The target was a DUF1934 domain-containing protein from Streptococcus, possibly just one domain of it: MDIHLRNEIDLDGQIEVVDQQFQVEVKEKDGNLYLIYSNDEAEKVVIKCDEEELVMTRFSTPKSIMRFISGKEAIVTIPTPLGIQHFVTDTKRYQLNRSDQSVQLQYELKGLENQQLFASYDLEISWK

The starting binder was a nanobody, numbered here sequentially along its chain: QVQLVESGGGLVQAGGSLRLSCAASGFTLRFSILWWYRQAPGKEREWVAAIDSAEGKTWYADSVKGRFTISRDNAKNTVYLQMNSLKPEDTAVYYCNVNDYLNLHGPRDYWGQGTQVTVSA

The two are predicted to dock like this:
Amino acid sequence: MDIHLRNEIDLDGQIEVVDQQFQVEVKEKDGNLYLIYSNDEAEKVVIKCDEEELVMTRFSTPKSIMRFISGKEAIVTIPTPLGIQHFVTDTKRYQLNRSDQSVQLQYELKGLENQQLFASYDLEISWK
Amino acid sequence: QVQLVESGGGLVQAGGSLRLSCAASGFTLRFSILWWYRQAPGKEREWVAAIDSAEGKTWYADSVKGRFTISRDNAKNTVYLQMNSLKPEDTAVYYCNVNDYLNLHGPRDYWGQGTQVTVSA
């Protein structure tokens, strides 16, 4: 079974597309869907999602955790040379389709304090 | 396969100038936060300057304000550190670091191998 991630990224009107595919293990427990795979850096990635939110954990050193809450902002902690920076994912659209085995996410990445927009994202995840 | 390669280091007398370059491959720098760090022998690595991907916003450590200027050339996929009025205490290995907003699994940082800057009295 393969997971396909396609992210269309808008940076000041410049469109970039990142499109990757991996072998995935799919599990379901207590209404949560778990998608487990290794990325192109050979790091474990776990996506945990339900109808309201998706949490993506990349097991790098240090760990990266991205959280997307339907229609809401969520804090993202990014280790940087200046220490840990706090960004916000502002999830404009979130749709889990269990029958089609897909997730659609539209979100913005912003600075926590000043709401400075860094980029807009249209992420489509599918597994089959 | 992301690579960052620093260049432009060397030996210079106090009061002199150097321009460091950080060339990126395997991704596009315009979609990243770019940092310069330095590490002197026996000291902790410290940040020096940063520039964000949206352009126009730059940050500098107090020890280099007014002397160093960070800039980027997106067409060349390269970041520069212009270092003026150099002092012996600026002697260090200088590293570039990039935070990649395009990473599918969350923002990710990458480091170059470093370039030596030596400022003689």

Every structure, and every gain, loss or tie in binding, was computed rather than measured.

The first candidate was R30L+N99H+P107M, and the prediction was that it weakened binding. It altered CDR1 and CDR3, but neither it nor the starting design could be placed reliably on the target, so no contacts explained the result.

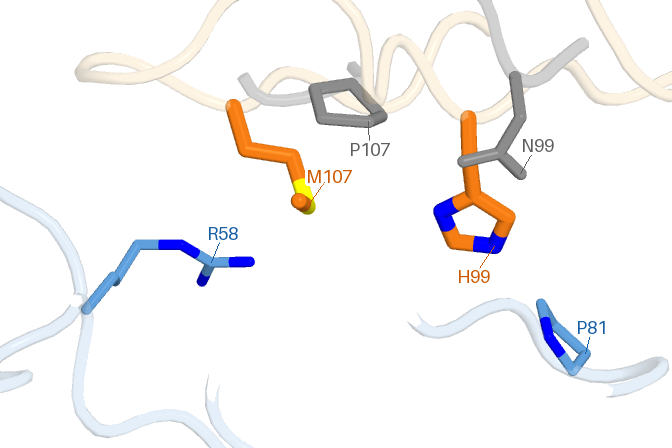
P107M and N99H near target R58 and P81, with the old binder laid onto the new pose, old side chains gray, new ones orange and target residues blue. Only one of the repeated predictions is pictured each time, with dashes for its possible hydrogen bonds; the description keeps to bonds found in a majority of the models.

What F31Y+Y101E produced, again on the starting design, was weaker predicted binding. CDR1 gained a hydroxyl and CDR3 traded an aromatic ring for an acid. The placement remained too uncertain to say which mattered.

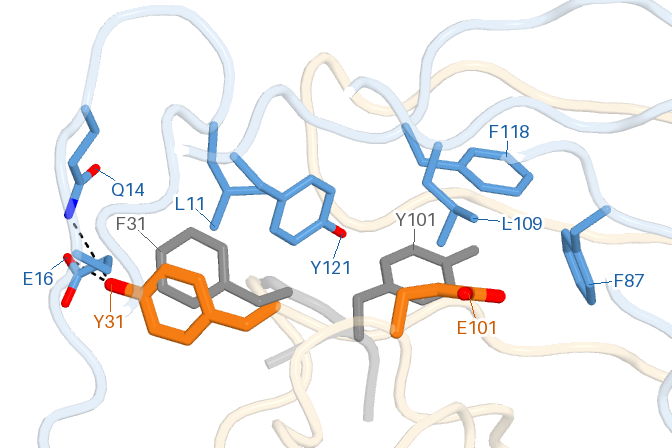
Y101E and F31Y, with target L11, E16, F87 and F118.

Against the target, A54P+E55R was predicted to perform better than the starting design, and it became the best design so far. Now there was a credible complex. In CDR2, R55 hydrogen-bonded to the backbone of target L117 and F118 and lay against F118, a role suited to arginine's long chain and donor-rich tip. P54 made no lasting contact, though it may have stiffened the loop.

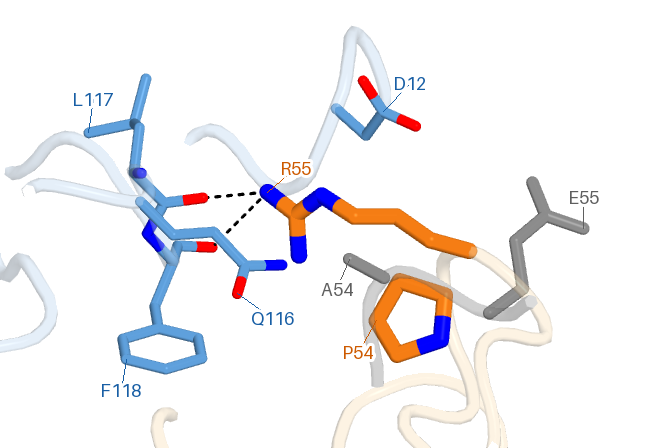
E55R and A54P, with target D12, Q116, L117 and F118.

F31S+L104Y+R108G came out as a far looser predicted binder than the best design so far. Binder F31 had rested on target L11, Q14 and E16, and binder L104 on target L5, N7, V18 and Q20. Binder R108 had formed salt bridges with target E41 and E43, which glycine cannot do. With all three altered, the complex was no longer well defined.

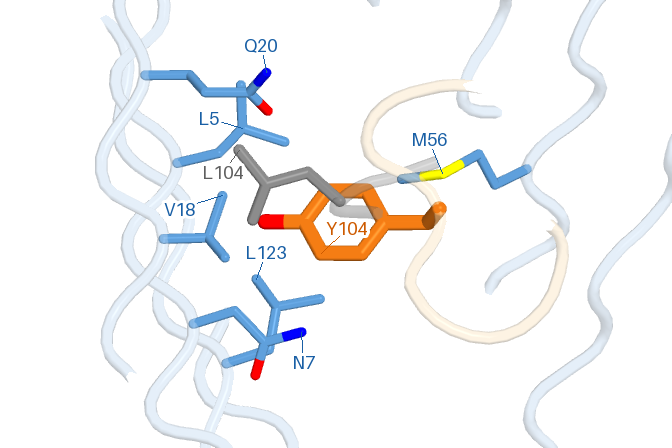
L104Y, with target L5, N7, V18 and Q20.

The modelled outcome of I33N+N99D was a loss, with no dependable placement. I33 in CDR1 had leaned on target F118, while binder N99 had no steady partner. Putting a polar amide against that ring was a plausible cause, though the new acid could also have contributed.

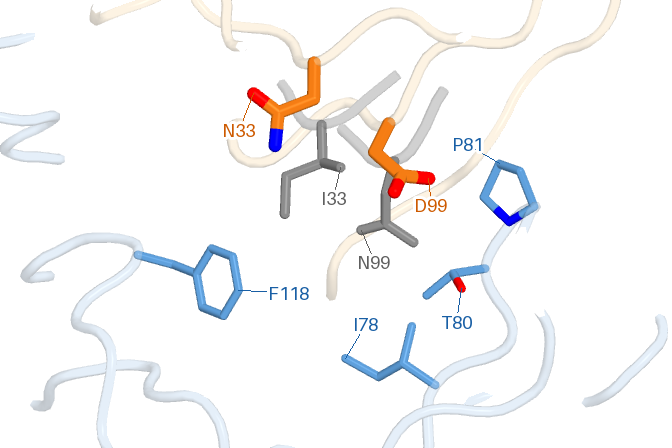
N99D and I33N, with target I78, T80, P81 and F118.

The expectation for W35F+Y101L+G106D was that it weakened binding. Binder W35 had made no consistent contact, but two CDR3 residues had: Y101 lay against target F118 and bonded through its backbone to target Y121, and the backbone of G106 bonded to target R58. Losing the ring or the glycine's flexibility might have unsettled the fit.

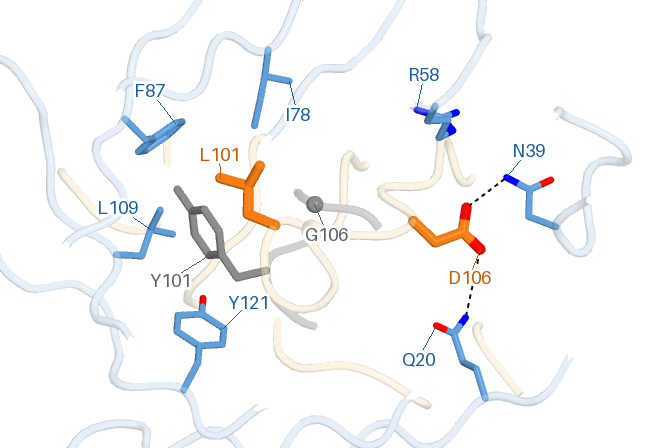
Y101L and G106D, with target R58, F87, L109 and Y121.

What P107N produced on its own was weaker predicted binding and an uncertain placement. This CDR3 proline had nestled against target M66 and I78 while its backbone hydrogen-bonded to target R58. Asparagine is more polar and more flexible, so it probably suited that greasy spot less well.

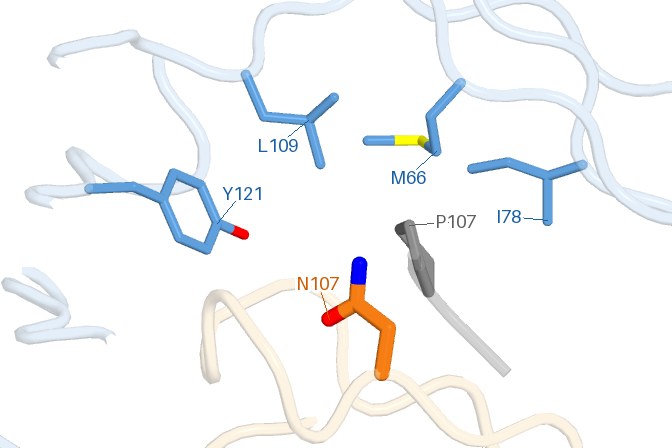
P107N laid onto the earlier design's pose, with target M66 and I78.

Against the target, L102S+L104G was computed to perform worse than the best design so far. Binder L102 had covered target I9 and E16, and binder L104 the patch around target V18. Both replacements stripped away side-chain bulk, presumably leaving CDR3 too little surface to settle on these strands.

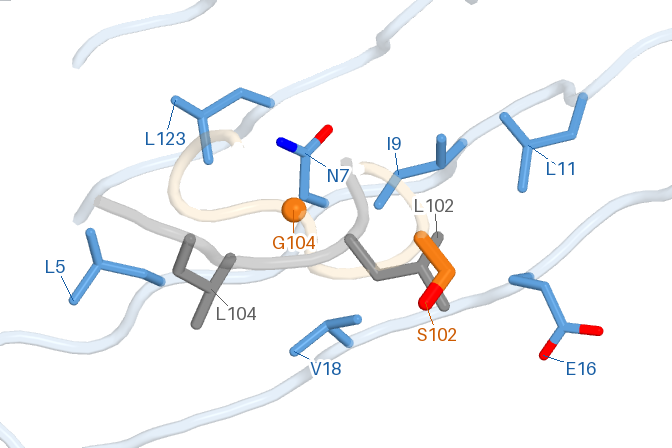
L104G and L102S laid onto the earlier design's pose, with target L5, I9, E16 and V18.

R55E was modelled as a looser binder, and the complex lost definition again. This reversal isolated the arginine: binder P54 was not enough without it. Glutamate cannot donate hydrogen bonds to the backbone of target L117 and F118, and it may also have been repelled by the nearby target D12.

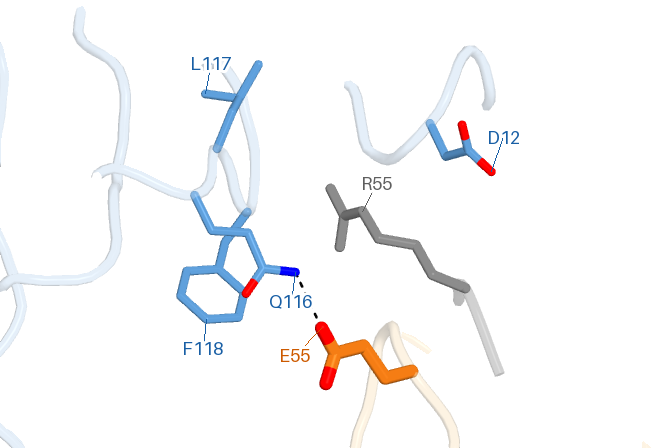
R55E, with target D12, Q116, L117 and F118.

The predicted outcome of S53V+Y101F+L102R was an improvement, and all three changes were carried forward. Binder F101 kept the contacts with target F118 and Y121 and added target F87 and L109, a hydrophobic setting that plausibly favored a ring without a hydroxyl. Binder R102 retained target I9 and E16, reached V18 and formed a salt bridge with E16. Binder position 53 still had no stable partner, but its neighbor P54 now met target L11. The credit could not be divided.

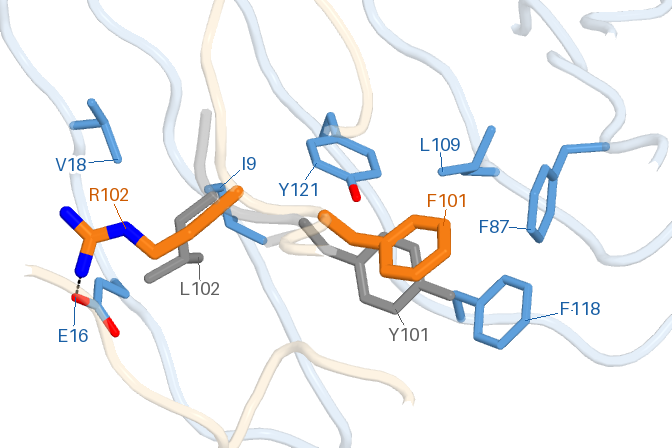
Y101F and L102R, with target I9, E16, F87, L109 and F118.

For T28H+R30L+L104Y, the forecast was that binding weakened sharply, with no trustworthy placement. In CDR1, T28 had only grazed target E16, but R30 had hydrogen-bonded to target Q14, which leucine's side chain cannot do. Tyrosine at binder position 104 had now featured in two large losses, suggesting it was too bulky, although it was never tested alone.

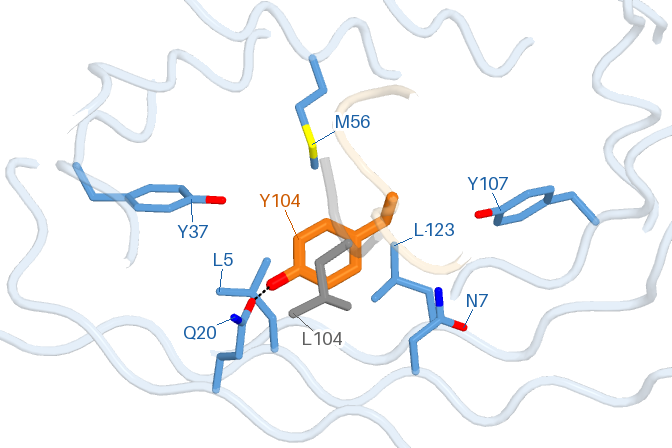
L104Y, with target L5, N7, Q20 and M56.

What N99Q+L104P produced was essentially unaltered predicted binding, and it was not kept. Binder Q99 merely brushed target I78, T80 and Q85. Binder position 104 left the patch around target V18 for target M56 and L123. Binder H105 exchanged target F22 and Y37 for hydrogen bonds to target N39 and R58, among other shifts, so gains and losses apparently cancelled.

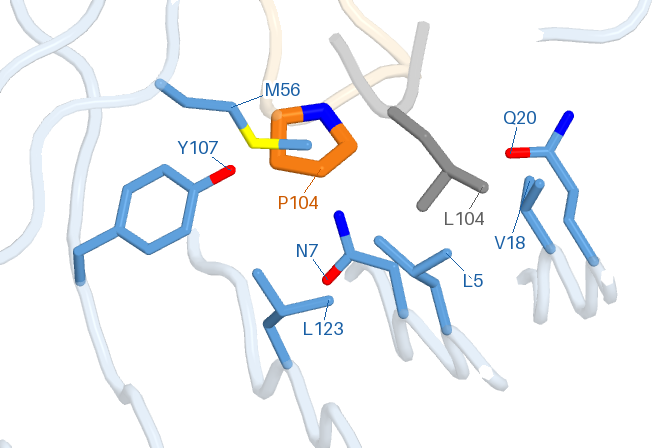
L104P, with target L5, V18, M56 and L123.

Against the target, F31W+P54R+G106L was predicted to perform far worse than the best design so far. Binder F31 had sat on target I9, L11 and E16, binder P54 on target L11, and the backbone of binder G106 had bonded to target R58. Every replacement was larger, so crowding may explain why no clear complex remained.

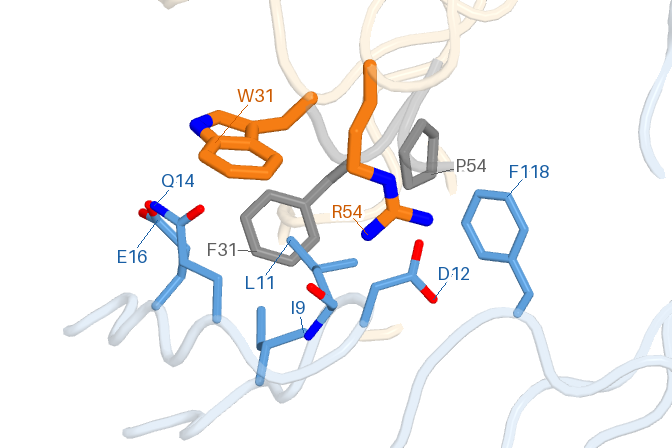
F31W and P54R, with target I9, L11, E16 and F118.

F31I+L104P was predicted to bind more tightly, and it became the best design so far. Binder I31 kept target I9 and E16 but released L11, and binder P104 again moved to target M56 and L123. Binder R102 lost its salt bridge with target E16 and gained a backbone hydrogen bond to target N7, while binder D52 met target F118 and binder H105 bonded to target R58. The earlier tie with L104P hinted that isoleucine helped here, but that candidate had also carried N99Q.

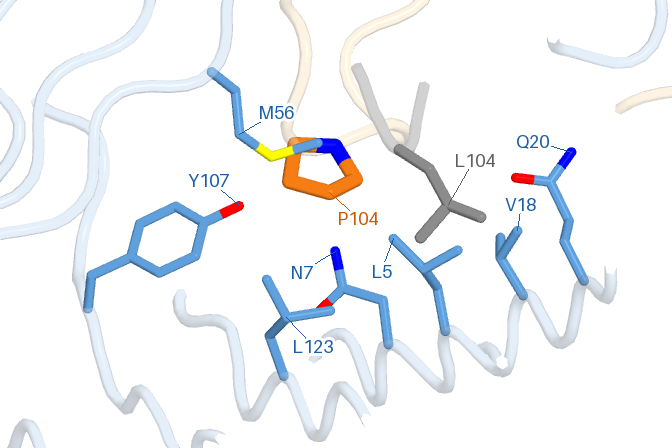
L104P, with target N7, V18, M56 and L123.

The computed outcome of G106R+Y110F was a large loss, leaving the placement in doubt. Binder Y110 had only skimmed target E41, whereas binder G106 had supplied a backbone hydrogen bond to target R58. Acidic, hydrophobic and basic replacements for this glycine had all appeared in losing candidates, always with other changes, which suggested little tolerance for a side chain.

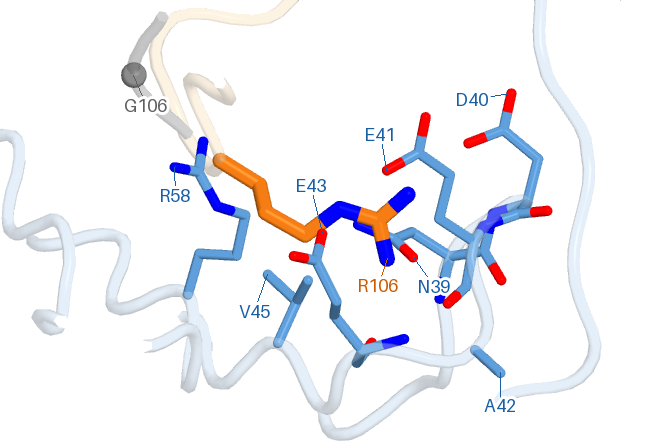
G106R laid onto the earlier design's pose, with target D40, E41, E43 and R58.

The prediction for H105P was that it strengthened binding, and it was carried forward. The histidine had hydrogen-bonded to target N39, R58 and S64 and touched V45 and M56. Proline gave up N39 and V45 but fitted against target M56, T57, R58, S64, I65 and M66, bonding to R58 through its backbone. Binder G106 switched its hydrogen bond to target S64, binder P104 reached target M66, and binder N103 met target V18. A compact, rigid ring seemed to seat the whole loop better.

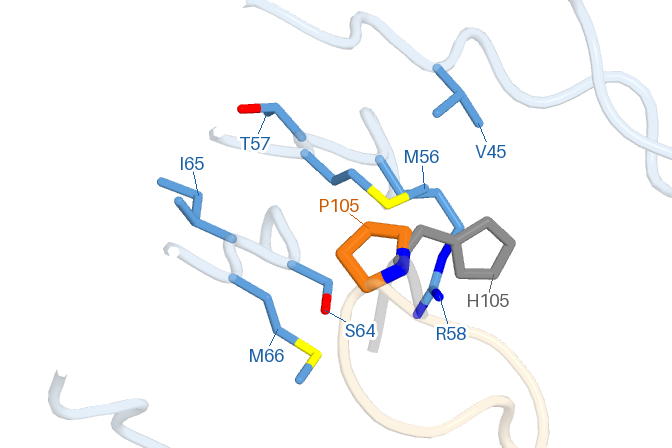
H105P, with target M56, R58, S64 and M66.

What I33L+P105K produced was much weaker predicted binding, without a convincing complex. Binder I33 had fitted against target F87, L112 and F118, and leucine's different branching may have spoiled that fit. Lysine at binder position 105 replaced the snug ring with a flexible, positive chain near target R58, a plausible source of repulsion.

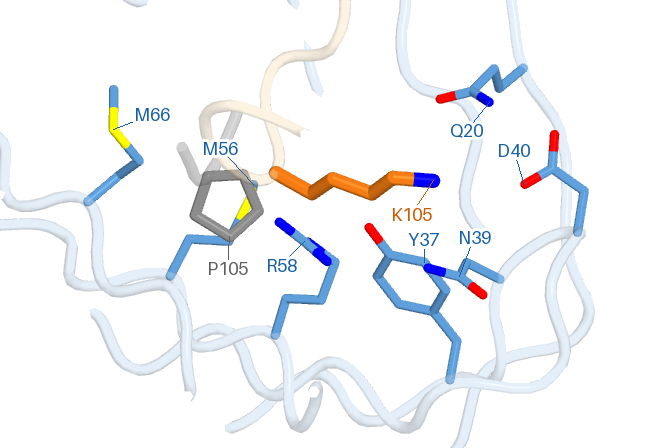
P105K, with target D40, M56, R58 and M66.

Against the target, W59L+P107S was expected to perform far worse than the best design so far. W59 in CDR2 had covered target L82 and L112, and the smaller leucine held neither. Binder S107 kept the backbone bond to target R58 but lost target I78. Binder P104 also lost target M66, and binder G106 its bond to target S64, suggesting that the disturbance spread along the loop.

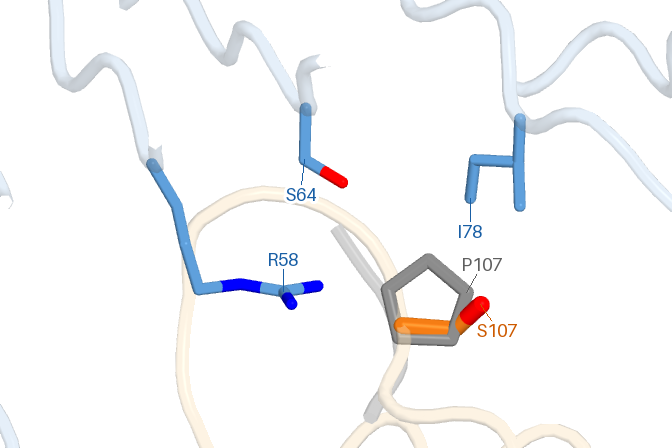
P107S, with target R58, S64 and I78.

The overall best design was therefore the H105P candidate. It carried F31I+S53V+A54P+E55R+Y101F+L102R+L104P+H105P and was predicted to bind far better than the start, with a confidently modelled interface.

Its sequence was: QVQLVESGGGLVQAGGSLRLSCAASGFTLRISILWWYRQAPGKEREWVAAIDVPRGKTWYADSVKGRFTISRDNAKNTVYLQMNSLKPEDTAVYYCNVNDFRNPPGPRDYWGQGTQVTVSA

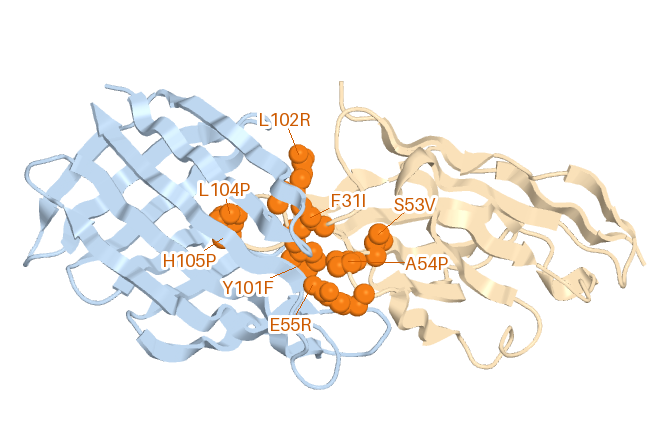
The whole final complex, with the target pale blue, the binder pale orange and side chains that differ from the start as orange spheres.

So what did this target want? The predictions favored hydrophobic contact through CDR3: phenylalanine at binder position 101 against target I78, F87, L109 and F118, and prolines at 104, 105 and 107 across target M56, M66 and I78. Glycine at binder position 106 completed a stretch that made backbone hydrogen bonds to target R58 and S64. Elsewhere, they favored binder I31 on target I9, binder I33 and P54 on target F118, and binder W35, W47 and W59 around target L82.

Around that core, the modelled interface paired positive binder residues with target acids: R30 with E16, R55 with D12, K57 with E113, and R108 with D40 and E41. Single changes gave the firmest support to binder R55, P105 and P107, and argued against an acid at 55 or asparagine at 107. More tentatively, because the changes came in groups, the predictions disfavored any side chain at binder position 106, tyrosine or glycine at 104, lysine at 105, and replacing I33 or W59.